Scientist: The target is the biotin carboxyl carrier protein subunit of acetyl-CoA carboxylase from Cytophagales.

Target sequence: MFRASVNDQPPFEIDFTGDLPVLNGQPLTWDLARLNDRMFHILYQNRSYTAEILDLNPTEKTATIKINQAIHQIALKDRFDLLLEQMGMSTASLTKINDIKAPMPGLILSLSVQPGDTVHKGDTVLILEAMKMENVIKSPTDGTIKTVRISRGQTVEKNQVLVEFS

Starting minibinder: GEDEDEYDAREYQALAALLAALIFGGGDGPAFRRVLRFVRTHRFDRREARAVLRLLRRALRESRDPRERARLARVIRLQERRLRAQ

Predicted complex (target, then binder):
């Protein structure tokens, strides 16, 4: 069972223990087809959606996913995430994001940060061309840029580290 | 019709949440590994350690996955040993 916050909106409760995913207590029927490492096609209620993973951080359990033209910031919590929050312990390591990785192969079209810059969550960091589209990669956290590992015009691969935070 | 702009926002959010949960739920829980690492590497004082143990024991009672239960039991024993050493 997961609790998913998307763009700071009321969370969804998600359960996969049955034959269908259950969303806020209601079974959901969808058809998910993986097109490649970064792209999925979704059929839901006779509508077609293109989903693109822009960032995936398994350590922090966060994801940035574009559905058609809209970008979504997802933070997942399960009972263990809630456990650590309830303890009042330092949860900085659970929410700390150390770098920004390429969610897919592509071309760096522009870079909006340099070492020493301070950014806030949601600030534009770079634009990645993938699938003939410009993908705005935003900072997933507040922080200071330590290292920029890429340059405009460079081709990058999925999961390649692009930018590191201090 | 159109209106999908308002319902699309919530529906898009739901689909994004489902996809993310599926991706992370398809492997061993990364949050569980993070908990194990945090418990192993973090130094708790005695009050914190007792609070952590209560919550870990509750999580063990609520767990239905035998592998998860075994790993929870292991970190509980580790933390119990560390608490004794303090």
């Amino acid at each position: 069972m997961f609790r998913a916050s998307v763009n700071d909106q009321p969370p969804f409760e998600i359960d996969f223990t049955g034959d269908l995913p259950v969303l806020n207590g209601q079974p959901l029927t969808w058809d998910l087809a993986r097109l490649n490492d970064r792209m999925f096609h979704i059929l839901y209620q006779n509508r077609s959606y293109t989903a693109e993973i822009l960032d995936l951080n398994p350590t922090e359990k966060t994801a940035t996913i574009k559905i058609n033209q809209a970008i979504h910031q997802i933070a997942l919590k399960d009972r263990f995430d809630l456990l650590l929050e309830q303890m009042g312990m330092s949860t900085a390591s659970l929410t700390k994001i150390n770098d920004i990785k390429a969610p897919m192969p592509g071309l760096i079209l522009s870079l909006s940060v340099q070492p020493g810059d301070t950014v806030h969550k949601g600030d534009t960091v770079l634009i990645l061309e993938a699938m003939k589209m410009e993908n705005v990669i935003k900072s997933p956290t507040d922080g200071t840029i330590k290292t920029v590992r890429i340059s405009r015009g460079q081709t990058v691969e999925k999961n390649q580290v692009l930018v590191e935070f201090s | 019709g159109e209106d999908e702009d308002e319902y699309d926002a919530r529906e898009y959010q739901a689909l994004a949440a489902l996809l993310a949960a599926l991706i992370f739920g398809g492997g061993d829980g990364p949050a569980f590994r993070r908990v194990l690492r945090f418990v192993r590497t973090h130094r708790f004082d005695r009050r914190e350690a007792r609070a952590v143990l209560r919550l870990l024991r509750r999580a063990l009672r609520e767990s239905r996955d035998p592998r998860e239960r075994a790993r929870l039991a292991r970190v509980i024993r580790l933390q119990e040993r560390r608490l004794r050493a303090q």

The structures and binding outcomes are all predictions, with no affinity measurements behind them.

What happens with alanine in place of the binder's Leu22?

Colleague: Predicted affinity is about the same, so the start remains the running best. In helix 1, leucine rests against target Phe16, which alanine hardly reaches. That contact appears dispensable.

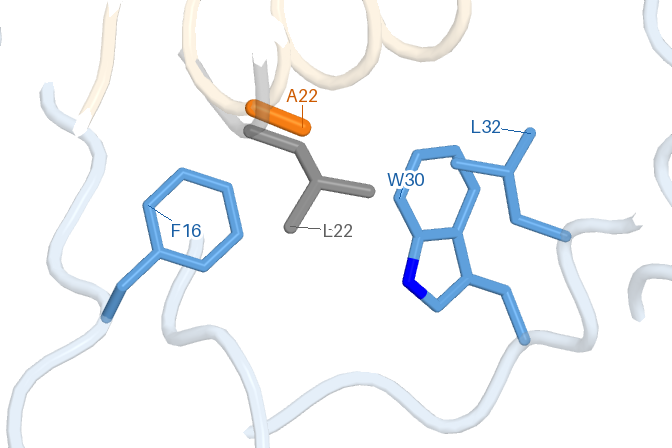
Alanine in place of Leu22, with the old side chain gray, the new one orange, and target Phe16, Trp30 and Leu32 blue. Throughout, dashed lines are the polar contacts of just the one model drawn; the text goes by what most predictions agree on, which may be fewer bonds.

Scientist: And serine in place of Ala16, with leucine in place of Val35?

Colleague: The calculation has no real preference, so neither is kept. Serine retains alanine's neighbors, target Ile65, Ile67, His72 and Ile74. In helix 2, leucine extends valine's contact with target Phe80 and Leu84 to Leu83 and Met87, without evident benefit.

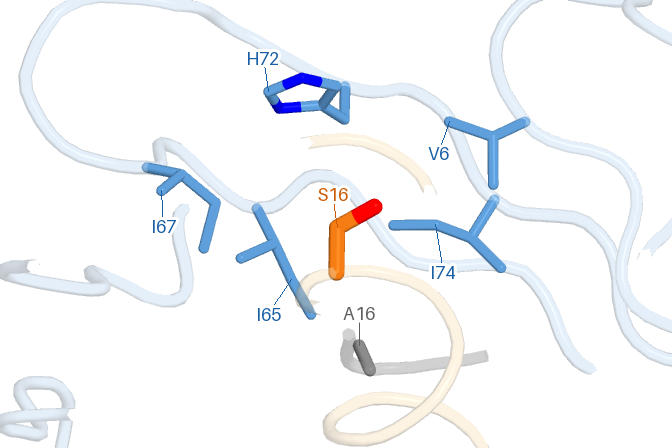
Serine in place of Ala16, near target Ile65, Ile67, His72 and Ile74.

Scientist: What about phenylalanine in place of Leu22 and leucine in place of Phe24?

Colleague: Expected affinity holds level, and the running best stands. Phe22 trades target Phe16 for Leu32. Leu24 keeps most of the old ring's partners, including target Leu56, Pro58 and Leu76, so one set of hydrophobic contacts may simply replace another.

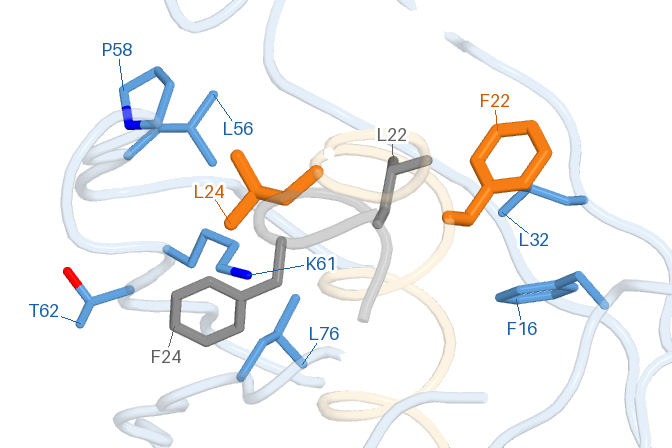
Phenylalanine in place of Leu22 and leucine in place of Phe24, near target Leu32, Leu56 and Leu76, with the old binder overlaid on the new pose.

Scientist: Isoleucine in place of Arg10, with aspartate in place of Ala14?

Colleague: This variant is neither favored nor disfavored. In helix 1, position 10 loses its hydrogen bond to the backbone of target Pro10 and its contact with Phe12, while position 14 moves from target Phe12 to Leu23. The hydrogen bond seems unnecessary.

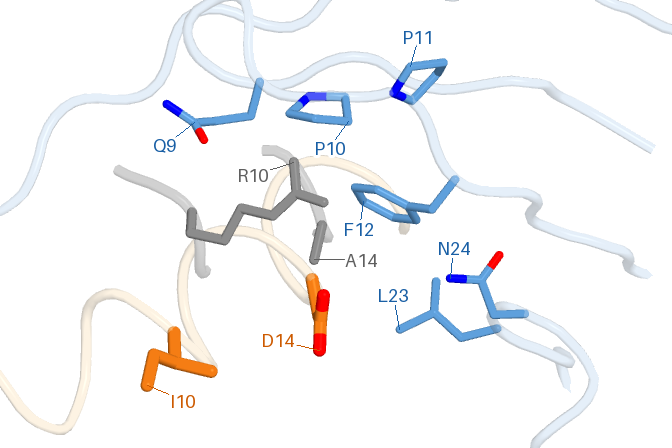
Isoleucine in place of Arg10 and aspartate in place of Ala14, near target Pro10, Phe12 and Leu23.

Scientist: How about serine in place of Ala17 and proline in place of Phe24?

Colleague: Again, predicted affinity hardly moves. Serine, like alanine, only brushes the target's strands. Proline gives up the ring's broad contact, from target Leu56 to Thr62, and just grazes Leu76. The contacts don't explain why that loss is tolerated.

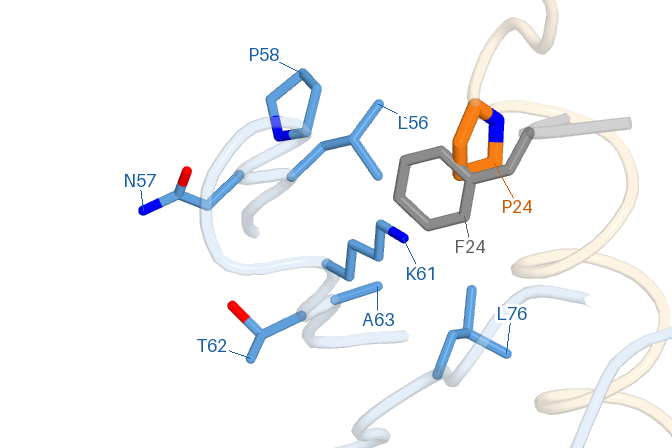
Proline in place of Phe24, near target Leu56, Pro58 and Leu76.

Scientist: What does tryptophan in place of Ala14 do?

Colleague: It leaves expected affinity much as it is. The large ring keeps target Phe12 and adds Leu23, Leu28 and Tyr44, but binder Leu15 loses its contact with that tyrosine, possibly offsetting the gain.

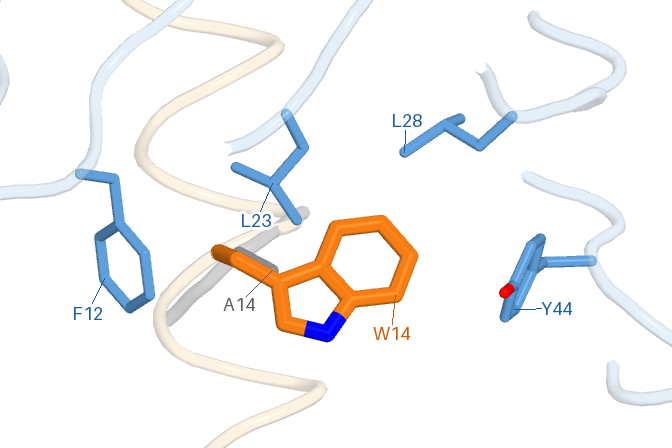
Tryptophan in place of Ala14, among target Phe12, Leu23, Leu28 and Tyr44.

Scientist: And valine in place of Ala14, with tyrosine in place of Ala31?

Colleague: The pair is disfavored by the calculation and dropped. The alanines touch target Phe12 and Asp81, respectively, but the variant cannot be placed reliably on the target. Since position 14 accepts tryptophan, crowding at position 31 is plausible, though valine's weaker helix preference could also matter.

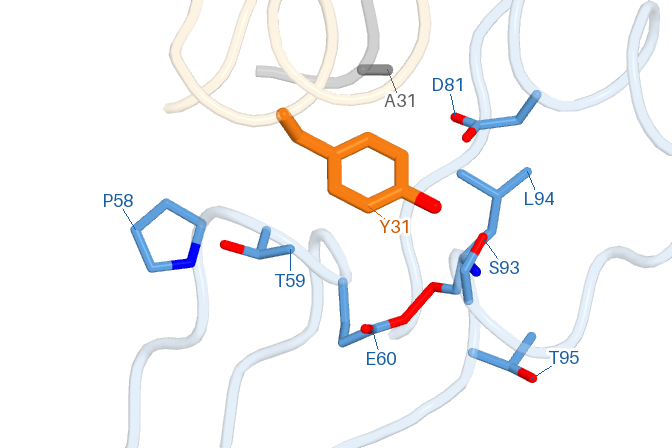
Tyrosine in place of Ala31, with the variant overlaid on the earlier pose near target Pro58, Glu60 and Asp81.

Scientist: Phenylalanine in place of Tyr12, plus valine in place of Ser63?

Colleague: That is expected to reduce affinity, so the start stays. Phenylalanine retains the ring's contacts with target Tyr49, Ile67, Ala70 and His72 but lacks the hydroxyl that bonds to Asn68. Val63, in a loop, skims target Arg79 and Phe80, while binder Glu68 loses contact with the latter. The missing hydrogen bond is a likely cause, but neither mutation is isolated.

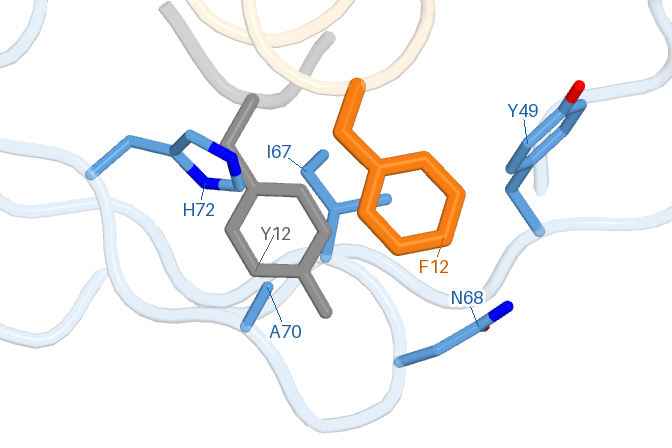
Phenylalanine in place of Tyr12, beside target Tyr49, Asn68 and His72.

Scientist: What about isoleucine in place of Leu15?

Colleague: No appreciable change is predicted. This helix 1 side chain loses target Trp30 but keeps Ile42, Tyr44 and Tyr49, apparently enough hydrophobic contact.

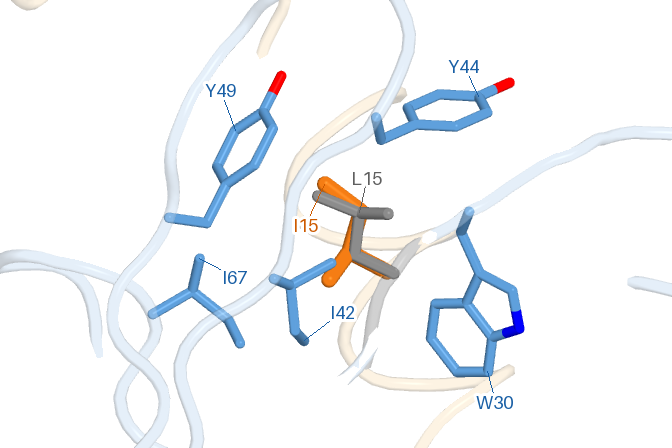
Isoleucine in place of Leu15, near target Trp30, Ile42, Tyr44 and Tyr49.

Scientist: And threonine in place of Leu55?

Colleague: The calculation rates it level with the start. In helix 3, the shorter side chain keeps target Leu83 but loses Gln86 and Met87. Binder Phe38 gains contact with target Leu94, which may compensate.

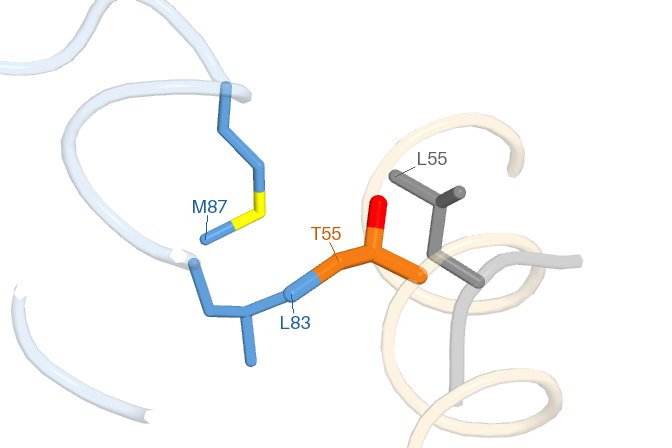
Threonine in place of Leu55, near target Leu83 and Met87, with the old binder overlaid on the new pose.

Scientist: How about threonine in place of Asp28 and lysine in place of Arg34?

Colleague: Together they are expected to enhance affinity, and this variant becomes the running best. Both lie in helix 2. Lysine meets target Leu84 and Thr91, where arginine has no stable partner, and neither residue at position 28 makes a lasting contact. The new packing may help, as may removing a negative charge near the target's aspartates, but the effects can't be separated.

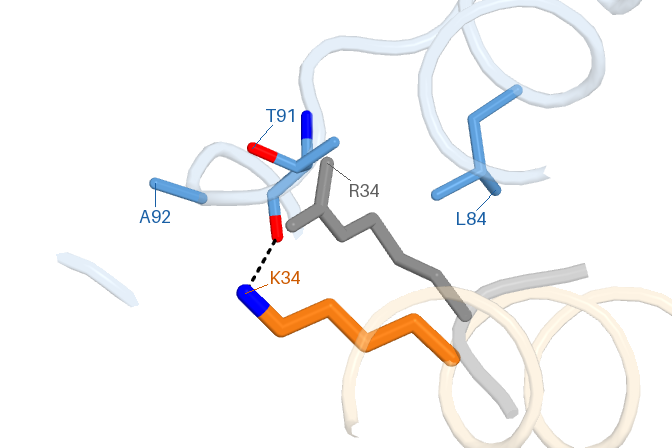
Lysine in place of Arg34, near target Leu84 and Thr91, with the old binder overlaid on the new pose.

Scientist: On that background, what does leucine in place of Ala14 do?

Colleague: Predicted affinity is essentially unchanged, so alanine stays. Leucine adds target Leu23 and Leu28 to the Phe12 contact. As with tryptophan, covering more hydrophobic surface here brings no evident reward.

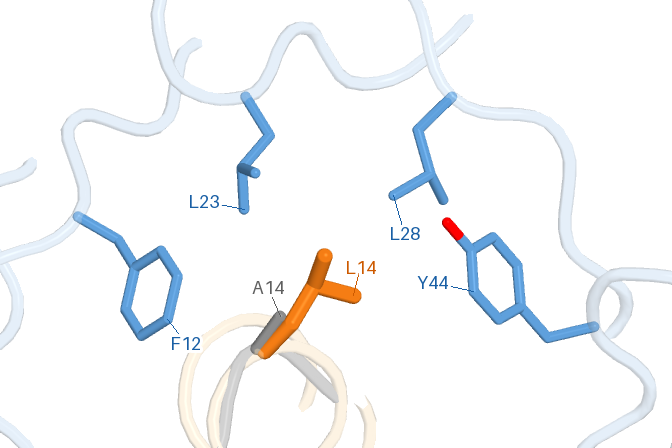
Leucine in place of Ala14, beside target Phe12, Leu23 and Leu28.

Scientist: Lysine in place of Arg10, with alanine in place of Arg58?

Colleague: The calculation is indifferent, and neither is carried forward. Lysine loses the backbone hydrogen bond to target Pro10, and alanine loses helix 3's bond to target Gln86. A salt bridge gained between binder Asp8 and target Arg47 may make up some of the difference.

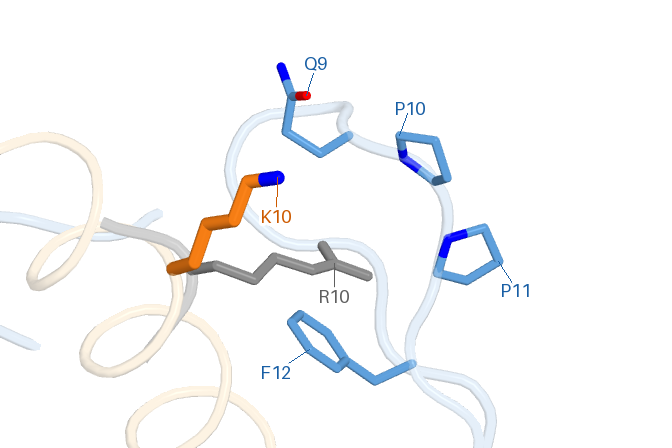
Lysine in place of Arg10, near target Pro10 and Phe12.

Scientist: What about tryptophan in place of Ala14 together with phenylalanine in place of Ala20?

Colleague: Expected affinity stays near that of the running best, which is retained. Tryptophan makes the same contacts as before. Phe20 reaches beyond alanine's partner, target Ile74, to residues including Leu56, Ala63 and Leu76. Binder Arg10, Leu15 and Ala17 each lose a contact, so the bulk may merely redistribute helix 1's packing.

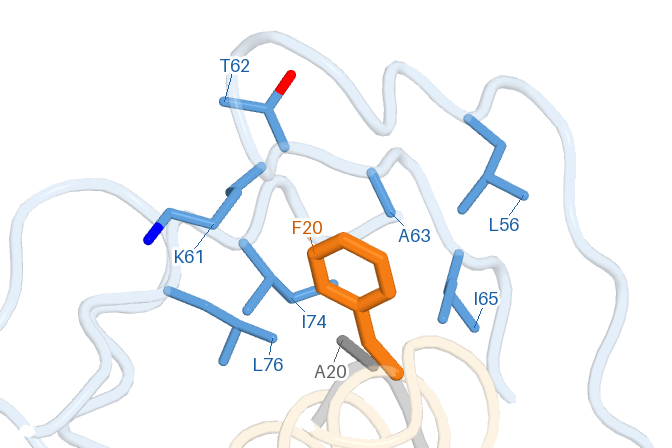
Phenylalanine in place of Ala20, among target Leu56, Ala63, Ile74 and Leu76.

Scientist: And phenylalanine in place of both Val35 and Leu55?

Colleague: This variant is disfavored by the calculation and set aside. The rings reach nothing new: position 35 still meets target Phe80, Leu83, Leu84 and Met87, and position 55 target Leu83, Gln86 and Met87. Binder Ala31 loses target Phe80, suggesting that one or both rings crowd this target helix.

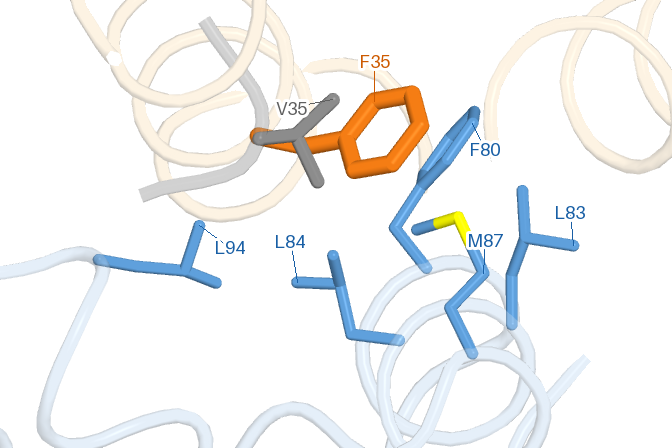
Phenylalanine in place of Val35, against target Phe80, Leu83, Leu84 and Met87.

Scientist: Glutamine in place of Ala16, with glutamate in place of Phe38?

Colleague: They are expected to reduce affinity, so neither is kept. Glutamine adds hydrogen bonds to target His72 and the backbone of Ile65 and Ala70, though binder Tyr12 loses contact with that histidine. In helix 2, glutamate keeps target Met89 but loses the ring's contacts with Met87 and Leu94. Putting a charge against hydrophobic residues could be costly, as could burying glutamine's amide.

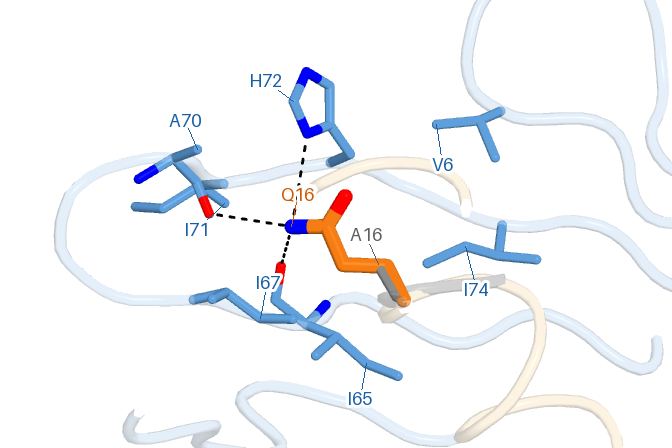
Glutamine in place of Ala16, near target Ile65, Ala70 and His72.

Scientist: What does serine in place of Ala31 do?

Colleague: It is favored by the calculation and joins the running best. Alanine touches target Phe80 and Asp81; serine keeps Phe80 and forms a hydrogen bond to target Asp78. This lone mutation earns the credit, probably because its hydroxyl reaches the carboxylate with little added bulk.

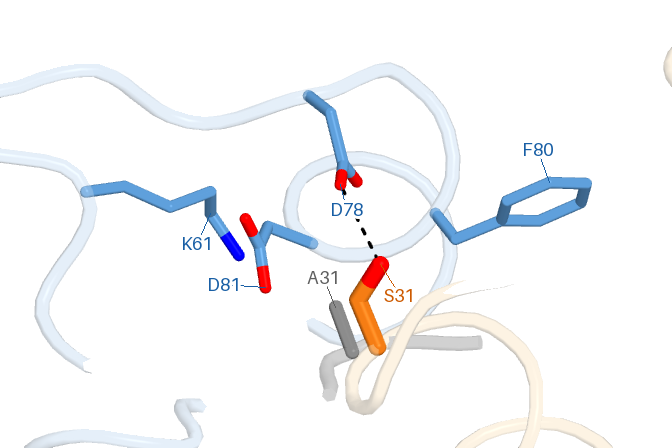
Serine in place of Ala31, beside target Asp78, Phe80 and Asp81.

Scientist: And asparagine in place of Gly27, with arginine in place of Lys34?

Colleague: The pair is expected to enhance affinity, and both are kept. Asn27, in a loop, lightly touches target Asp78, where glycine has no stable contact. Lys34 now only grazes target Leu84, whereas the restored arginine forms a salt bridge with target Asp81, despite the target's positive Lys61 nearby. Arginine lacks that bridge in the start, so any benefit probably depends on the neighboring mutations, and Asn27 may contribute too.

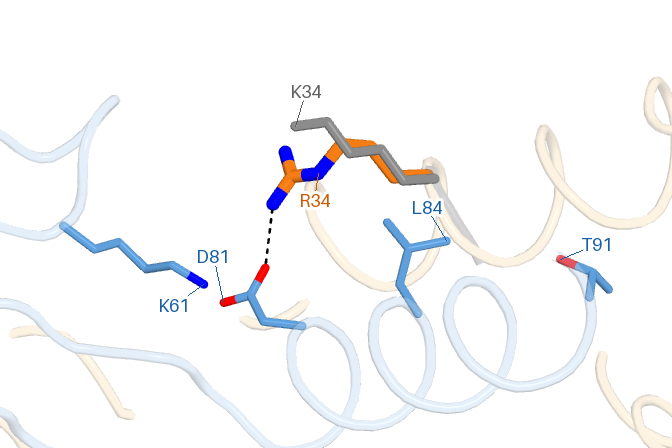
Arginine in place of Lys34, near target Lys61 and Asp81.

Scientist: Which design is best overall?

Colleague: That last variant, which the calculation favors over the start by a wide margin, with a confidently predicted interface. It differs from the start by Asn27, Thr28 and Ser31.

Its sequence: GEDEDEYDAREYQALAALLAALIFGGNTGPSFRRVLRFVRTHRFDRREARAVLRLLRRALRESRDPRERARLARVIRLQERRLRAQ

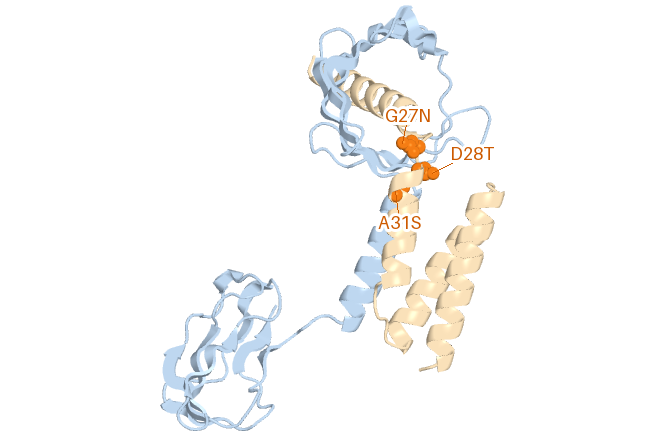
The final complex, with the target pale blue, the binder pale orange and side chains that differ from the start as orange spheres.

Scientist: So what does this target want from a binder?

Colleague: The predictions favor a hydrophobic helix 1 face against the target's strands, built from Leu15, Leu18, Leu19 and Ile23, with small residues at 16 and tyrosine at 12 bonding to target Asn68. Positions 10, 14, 22 and 24 tolerate considerable change, and extra bulk at 14 and 20 shows no benefit.

Against the target helix bearing Phe80, Leu84 and Met87, they favor aromatic Phe32 and Phe38 on the binder and moderately sized side chains at 35 and 55. The predicted gains cluster around the start of helix 2, where Thr28 rests on target Asp78 and Phe80, Ser31 bonds to target Asp78, and Arg34 pairs with target Asp81.

They argue against tyrosine at 31, phenylalanine at 12, rings at both 35 and 55, and glutamine at 16 with glutamate at 38, though each warning comes from a double mutation.